User: Here are a target, a DUF1330 domain-containing protein from Chloroflexota, and a nanobody designed against it.

Target: MEIFSLLFRHELDYTMSKYHYPKGDKGLSTYMIGEVNVNEPEKYKNYITEVPKISAKFGAKYLVRGGDITIHEGSWKPRRVVVIEFPNRKAAMDFYNGSEYAPWKKIRGKYTDSKIIFVDGV

Starting nanobody: QVQLVESGGGLVQAGGSLRLSCAASGIGSYNTLLAWYRQDPGKQRALVARIFDDGSAKYDDSVKGRFTISRDNAKNTVHLQMNSLKPEDTAVYYCNALTQRDLGSYWGQGTQVTVSS

Predicted starting complex, target first:
Amino acid sequence: MEIFSLLFRHELDYTMSKYHYPKGDKGLSTYMIGEVNVNEPEKYKNYITEVPKISAKFGAKYLVRGGDITIHEGSWKPRRVVVIEFPNRKAAMDFYNGSEYAPWKKIRGKYTDSKIIFVDGV
Amino acid sequence: QVQLVESGGGLVQAGGSLRLSCAASGIGSYNTLLAWYRQDPGKQRALVARIFDDGSAKYDDSVKGRFTISRDNAKNTVHLQMNSLKPEDTAVYYCNALTQRDLGSYWGQGTQVTVSS
Repeated sequence: MEIFSLLFRHELDYTMSKYHYPKGDKGLSTYMIGEVNVNEPEKYKNYITEVPKISAKFGAKYLVRGGDITIHEGSWKPRRVVVIEFPNRKAAMDFYNGSEYAPWKKIRGKYTDSKIIFVDGV
Repeated sequence: QVQLVESGGGLVQAGGSLRLSCAASGIGSYNTLLAWYRQDPGKQRALVARIFDDGSAKYDDSVKGRFTISRDNAKNTVHLQMNSLKPEDTAVYYCNALTQRDLGSYWGQGTQVTVSS
């Protein structure tokens, strides 16, 4: 009984920690910043509805998602910009390189021209 | 509120030309994509031409070399120059606007193009 309870608690703790993403040691968020120029909008719509559900499991918060753009300076003319805040770099990388996002990463590569970076906040 | 108003349709003899225009309001942004679609009776609307924010265009193969899409950002208008018209170009033509937030489509009421032989 005691040994079984300990084994069950260990399995439960492992399962419950799968999506535990506290802020990093210095309190720094990590931002996924993307220029995502959609070439096949009709084929990309499911990405827009489904990927936020997946990223939310990793603590993601959309700060910018295809909003209107005003160009004030320079030659950069993005069509669509996405900014996603993650609680830390591990969360961002676990999402981006994880199995749940992997099929959607292929869809984004097929139907968009994307430039994506990850940058730590203050 | 997004509104799209088409004009320039009508009856033309084969080999002739028409210029379709679409006045867009409520879209204000350079990154809203504009396009022309056509609809044949009993069919879904089909892309004829799309102009992207960098000025590049995508055309259906059946209209390449005959149709030209262009955009005037100062007036928020999109045009379709239709040359060398054929009877099979007869359809209702719709202006389409695609916003980047939700990739949502907005449609005009359509304008009839009829090409007589």

How does the nanobody sit?

Advisor: Every structure and outcome here is computed, so binding is predicted rather than measured. Numbering runs sequentially along each chain, without an antibody scheme.

In CDR1, Tyr30 lies against the target's Ile69, Ile71 and Pro78. In CDR2, Phe52 and Asp53 meet the target's loop residue Arg79, while Arg50 forms a salt bridge with its helical Glu42. In CDR3, Gln100 hydrogen-bonds through its backbone to the target's Arg80, and Leu98 and Leu103 rest on the helix around the target's Pro41 and Ile48.

User: Take the best design so far as the incumbent. What do Ser29→Leu and Tyr30→Arg in CDR1 do, with Asp53→Asn in CDR2?

Advisor: Predicted affinity is higher, and this variant becomes the incumbent. Arg30 trades the tyrosine's packing for a salt bridge with the target's Asp68. Asn53 gives up a salt bridge with the target's Arg79 but hydrogen-bonds to its backbone. Leu29 makes no lasting contact. The new polar pairings plausibly help, though neither is isolated.

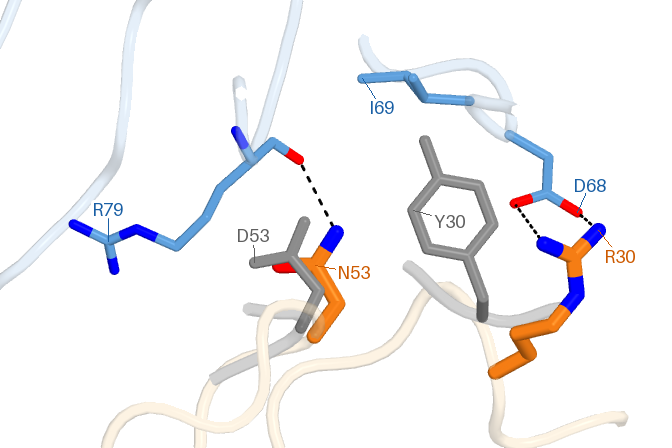
Tyr30→Arg and Asp53→Asn near the target's Asp68, Ile69 and Arg79, with the old binder overlaid on the new pose, old side chains gray, new ones orange and target residues blue. The close-ups each come from a single predicted structure, whose polar contacts are dashed; the text follows the consensus of the predictions, so the two can differ.

User: What about Leu33→Met in CDR1, Arg50→Ser and Asp102→Gly in CDR3?

Advisor: This variant comes out far behind in the prediction. Met33 still touches the target's Pro41, and Asp102 had little contact to lose. The likelier cost is Ser50, too short to replace arginine's packing on that proline or its salt bridge with the target's Glu42.

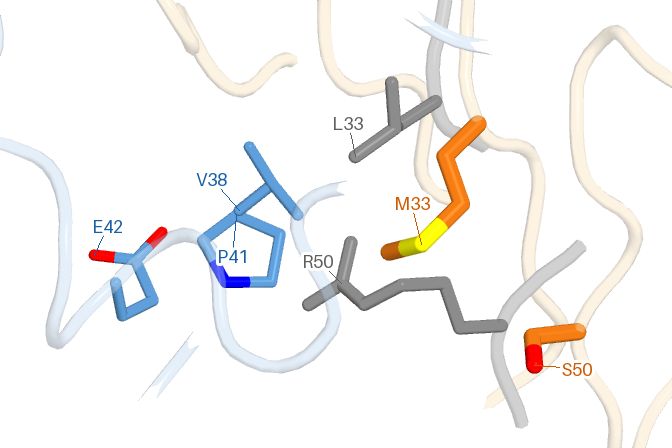
Leu33→Met and Arg50→Ser beside the target's Val38, Pro41 and Glu42.

User: And Asn31→Phe, Arg101→Ser and Leu103→Thr?

Advisor: Predicted affinity is much lower. Leu103 covered the target's Pro41, Tyr44, Lys45 and Ile48, whereas the smaller, more polar threonine reaches only Ile48. Phe31 and Ser101 lose hydrogen bonds to the target's Gly66 and Arg80 respectively, so blame may be shared.

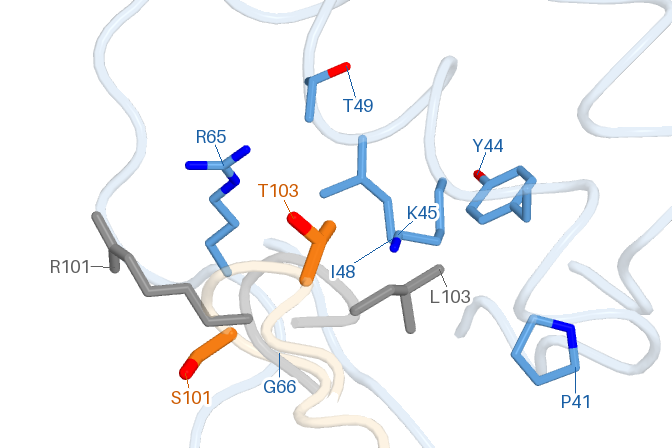
Leu103→Thr and Arg101→Ser with the target's Pro41, Tyr44, Lys45, Ile48 and Arg65.

User: How do Arg30→Ser, Leu33→Pro and Arg101→Ile fare?

Advisor: They come out behind in the prediction. Ile101 keeps the backbone hydrogen bond to the target's Arg80. The cost more probably lies in CDR1, where Ser30 loses the salt bridge to the target's Asp68 and Pro33 leaves its Pro41.

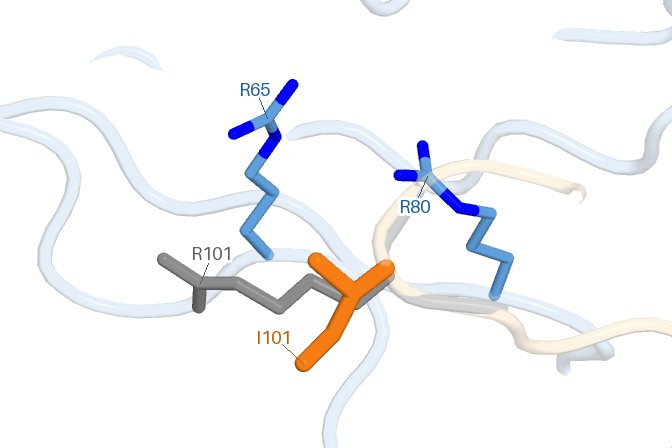
Arg101→Ile near the target's Arg65 and Arg80.

User: Suppose the replacements are Arg30→His, Asn53→Arg and Arg101→Tyr.

Advisor: Predicted affinity falls sharply. His30 keeps only a hydrogen bond to the target's Asp68, and Arg53 brings positive charge beside its Arg79. Both may cost something, but Tyr101 gains bonds to the target's Arg65, and the contacts don't explain so large a drop.

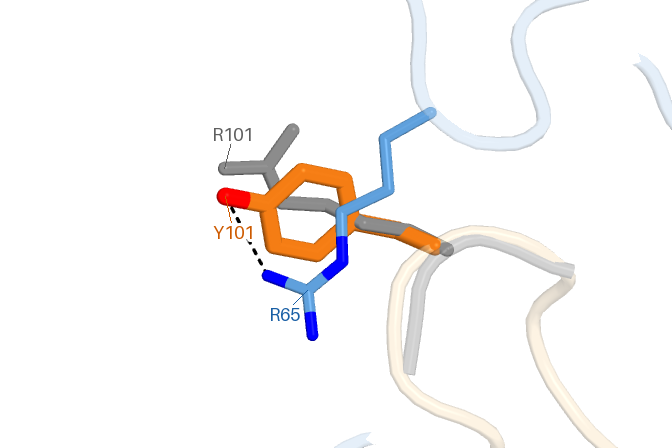
Arg101→Tyr beside the target's Arg65.

User: What happens with Asn31→Ser, Gln100→Asp and Leu103→Ile?

Advisor: The prediction puts this variant far behind, with no reliable placement on the target. Gln100 had packed against the target's Gly66 and Arg80 and bonded to its Arg79 backbone. A shorter, charged aspartate may fit poorly there, but that is conjecture.

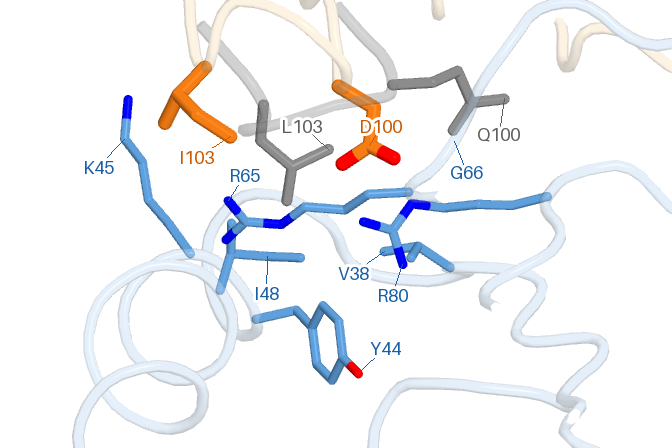
Leu103→Ile and Gln100→Asp overlaid on the earlier pose, near the target's Tyr44, Ile48, Gly66 and Arg80.

User: And Asn31→Ile, Asp54→Val and Leu98→Pro?

Advisor: Predicted affinity is far lower, and the pose is uncertain. Valine cannot keep Asp54's salt bridge with the target's Arg79, isoleucine lacks Asn31's polar side chain, and proline might distort CDR3 beside the target's Pro41.

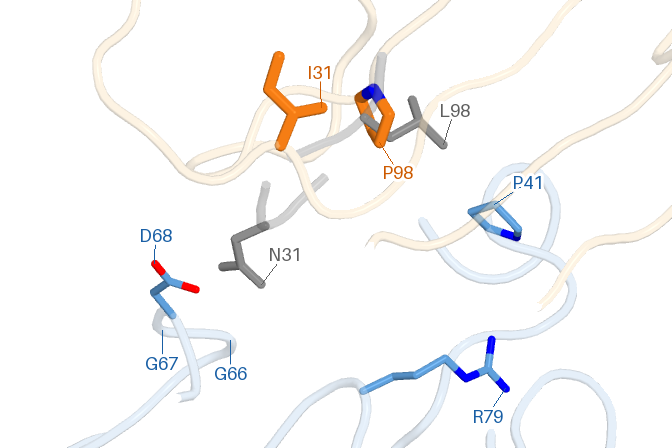
Asn31→Ile and Leu98→Pro overlaid on the earlier pose, with the target's Pro41, Gly66, Asp68 and Arg79.

User: What of Asn31→Lys, Phe52→Leu and Gly104→Lys?

Advisor: This one lands far behind in the prediction, without a trustworthy pose. Leucine removes the ring that lay against the target's Asn39 and Arg79, and the lysines add positive charge near an already basic surface. Either could contribute.

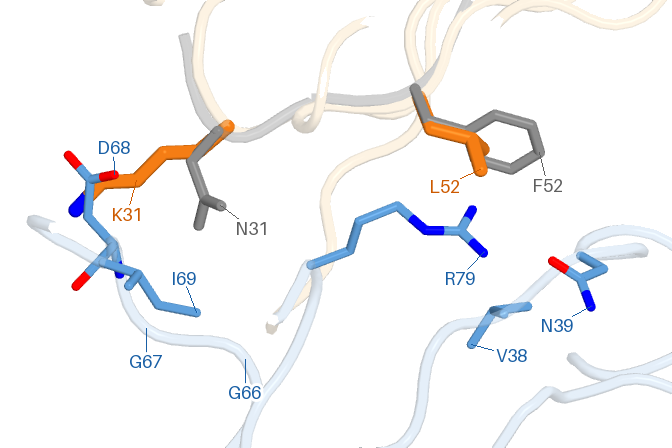
Asn31→Lys and Phe52→Leu overlaid on the earlier pose, near the target's Asn39, Asp68 and Arg79.

User: How about Leu33→Ile, Arg50→Lys and Gly104→Arg?

Advisor: Predicted affinity is lower. Lys50 keeps the charge but bonds to the backbone of the target's Asn39 instead of pairing with its Glu42. Ile33 only grazes the target's Pro41, and Arg104 finds no partner. Charge alone seems not to reproduce Arg50's fit.

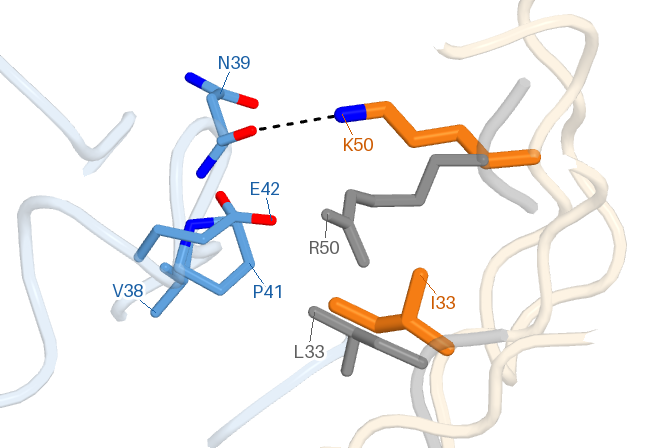
Arg50→Lys and Leu33→Ile with the target's Val38, Asn39, Pro41 and Glu42.

User: And Asn53→Ser, Asp54→Gly and Gly104→Ala?

Advisor: The variant trails badly in the prediction. The smaller residues at 53 and 54 hardly reach the target's Arg79, losing packing, a hydrogen bond and a salt bridge, while Ala104 adds no contact. Uncovering that arginine is the probable cost.

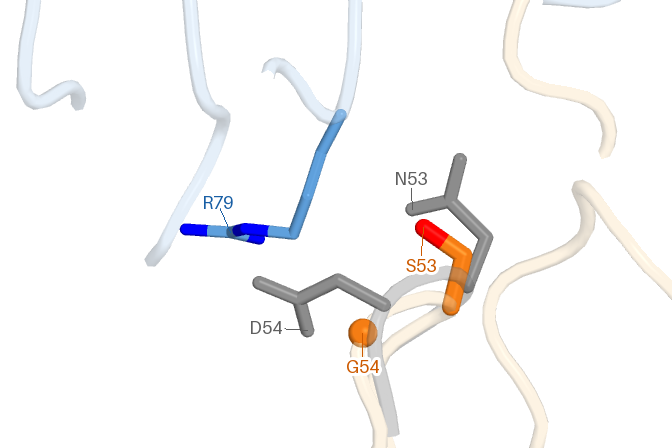
Asn53→Ser and Asp54→Gly beside the target's Arg79.

User: Within CDR3, what do Leu98→Tyr, Arg101→Lys and Asp102→Arg do?

Advisor: Predicted affinity is about unchanged, so the incumbent stays. Tyr98 covers the target's Pro41 and also its Glu42. Lys101 keeps the backbone bond to the target's Arg80, but Arg102 now puts like charge near its Arg65. Gains and losses may cancel.

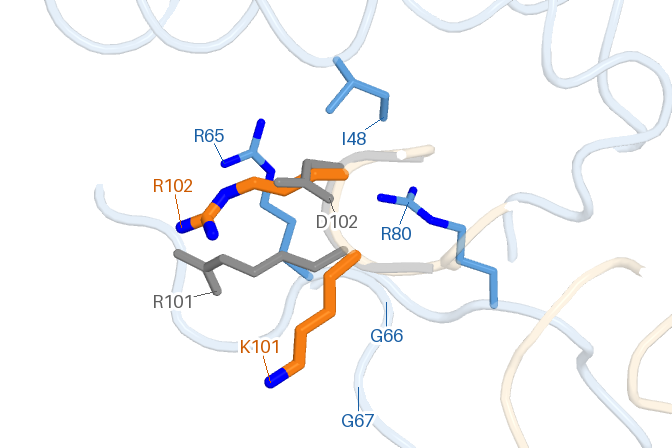
Arg101→Lys and Asp102→Arg near the target's Arg65, Gly66 and Arg80.

User: What about Asp54→Tyr, Gln100→His and Leu103→Phe?

Advisor: They fall behind in the prediction, although each ring finds broad packing. His100 loses the hydrogen bond to the target's Arg79 backbone, and the salt bridges from the binder's positions 30 and 54 disappear. Extra bulk apparently fails to compensate.

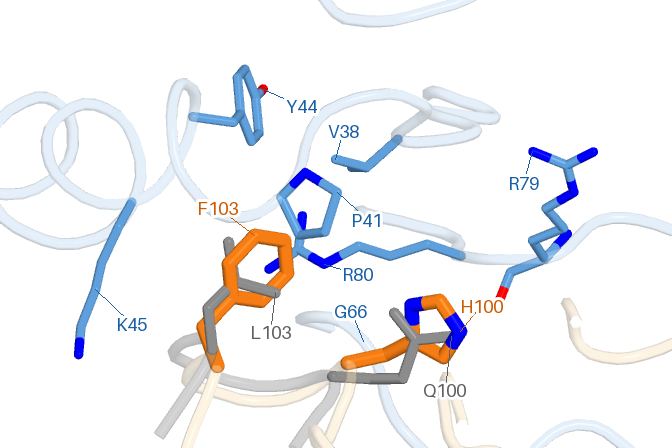
Leu103→Phe and Gln100→His with the target's Pro41, Tyr44, Arg79 and Arg80.

User: And Lys58→Asn in CDR2, with Arg101→Ala and Gly104→Asp?

Advisor: The prediction is roughly level, and the incumbent stays. Lys58 had little contact to lose. Asp104 pairs with the target's Lys45 and the binder's Asp102 with its Arg65, though hydrogen bonds from the binder's Gln100 and Leu103 go. Ala101 retains its backbone bond, suggesting the arginine side chain is dispensable.

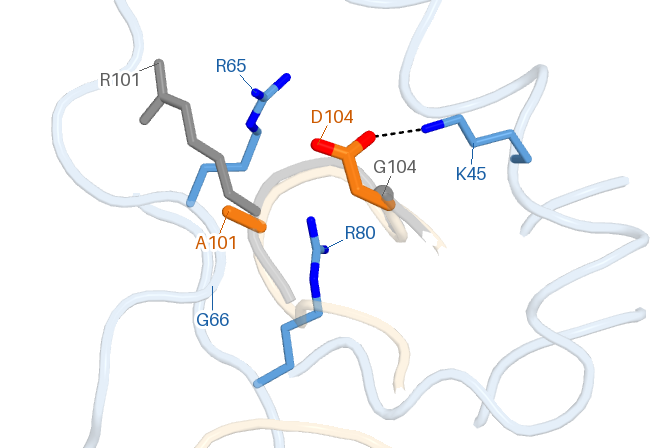
Arg101→Ala and Gly104→Asp near the target's Lys45, Arg65 and Arg80.

User: How do Phe52→Gly, Asn53→His and Arg101→Glu compare?

Advisor: Predicted affinity is much lower. Gly52 leaves the target, His53 only brushes its Arg79, and the binder's Arg50 loses its salt bridge. Glu101 keeps its backbone bond, so the loosened CDR2 is the stronger suspect.

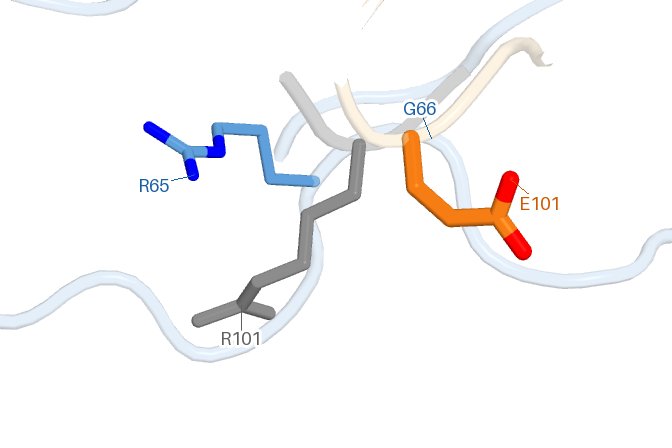
Arg101→Glu beside the target's Arg65 and Gly66.

User: What of Arg30→Phe, Leu33→Ile and Leu103→Lys?

Advisor: They come out far behind in the prediction. Ile33 stays on the target's Pro41, but Phe30 cannot pair with its Asp68. Lys103, like threonine earlier, holds only the target's Ile48, suggesting this patch prefers a hydrophobic partner.

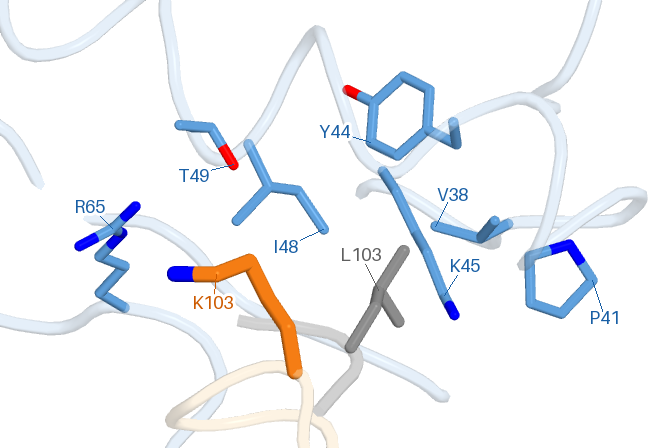
Leu103→Lys against the target's Pro41, Tyr44, Lys45 and Ile48.

User: And Phe52→Lys, Asp102→Tyr and Gly104→Leu?

Advisor: Predicted affinity drops steeply, and no dependable pose emerges. Positions 102 and 104 had only glancing contacts, so suspicion falls on exchanging the ring at 52 for a positive charge beside the target's Arg79.

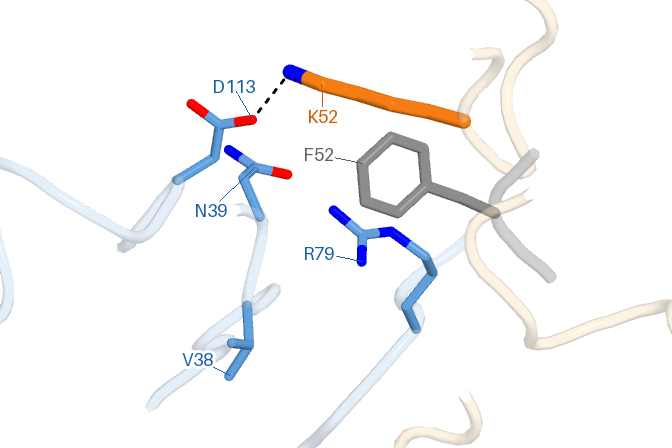
Phe52→Lys near the target's Val38, Asn39, Arg79 and Asp113.

User: What happens with Leu98→Ile, Arg101→Ser and Leu103→Ile?

Advisor: This variant comes out ahead in the prediction and becomes the incumbent. Ile98 stays on the target's Pro41, and Ile103 covers its Pro41, Lys45 and Ile48. Ser101 removes the like charge near the target's Arg65 and bonds to that residue through the backbone. That relief may help, but Ala101 brought no net gain, and Ser101 and Ile103 each appeared in losing variants, so the credit belongs to the combination.

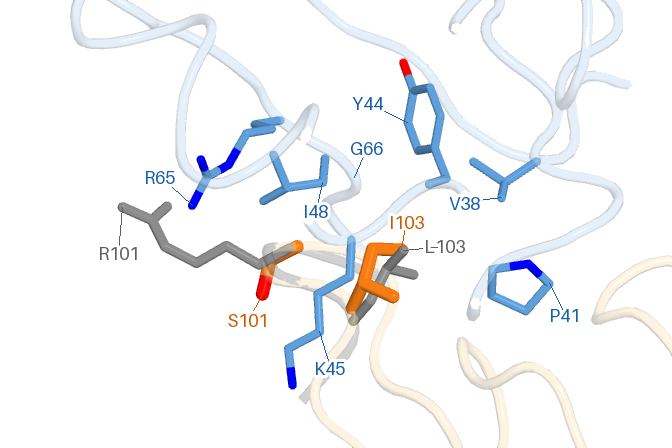
Leu103→Ile and Arg101→Ser with the target's Pro41, Lys45, Ile48 and Arg65.

User: From there, what do Asn31→Phe, Thr32→Tyr and Ile103→Leu do?

Advisor: Predicted affinity is about the same, leaving the incumbent in place. Phe31 trades a hydrogen bond for packing along the target's Gly67, Asp68 and Ile69, Tyr32 makes no lasting contact, and Leu103 still covers the helix. The binder's Arg50 loses its salt bridge, so that loss can apparently be absorbed.

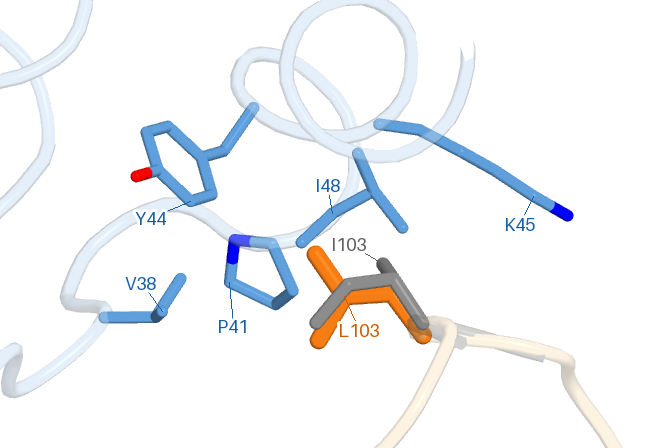
Ile103→Leu near the target's Pro41, Tyr44, Lys45 and Ile48.

User: And Leu33→Met, Phe52→Arg and Ile103→Leu?

Advisor: The prediction places this variant far behind. Met33 and Leu103 keep hydrophobic contact with the target's Pro41. Arg52, however, puts like charge against the target's Arg79, and the binder's Arg50 loses both packing and salt bridge. Losing Phe52 is the likeliest cause.

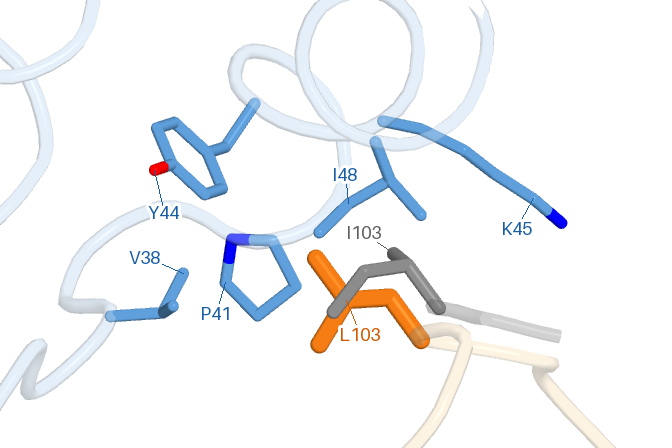
Ile103→Leu beside the target's Val38, Pro41, Tyr44 and Ile48.

User: Which design is best overall?

Advisor: The incumbent carrying Ser29→Leu, Tyr30→Arg, Asp53→Asn, Leu98→Ile, Arg101→Ser and Leu103→Ile. Its predicted affinity is far higher than the start's, and its interface is modelled with confidence.

Final nanobody: QVQLVESGGGLVQAGGSLRLSCAASGIGLRNTLLAWYRQDPGKQRALVARIFNDGSAKYDDSVKGRFTISRDNAKNTVHLQMNSLKPEDTAVYYCNAITQSDIGSYWGQGTQVTVSS

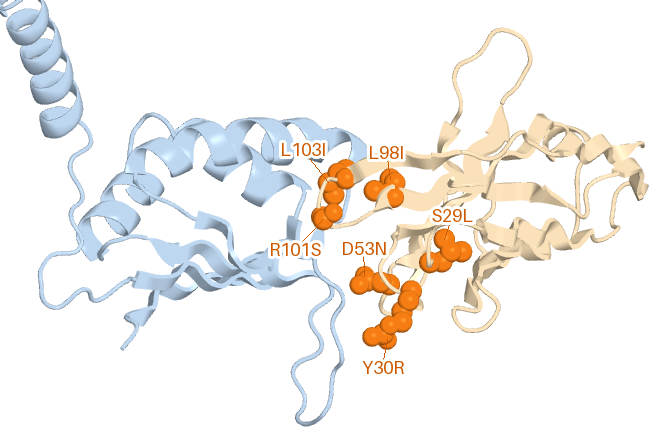
The whole final complex, with the target pale blue, the binder pale orange and side chains that differ from the start as orange spheres.

User: So what does this target want from a binder?

Advisor: The predictions favor hydrophobic cover for the target's helix around Pro41 and Ile48, from leucine at binder position 33 and isoleucine or leucine at 98 and 103. They favor Arg30 opposite the target's Asp68 and Arg50 beside its Pro41 and Glu42. Around the target's Arg79 and Arg80, they favor the binder's aromatic Phe52 and polar Asn53, Asp54 and Gln100. Position 101 bonds mainly through its backbone, and a small neutral side chain suits it.

They disfavor polar or charged residues at 103, positive charge or much smaller side chains facing the target's Arg79, and above all replacing Phe52, since every variant that does so falls far behind. Because replacements always come in groups, each of these preferences remains an inference.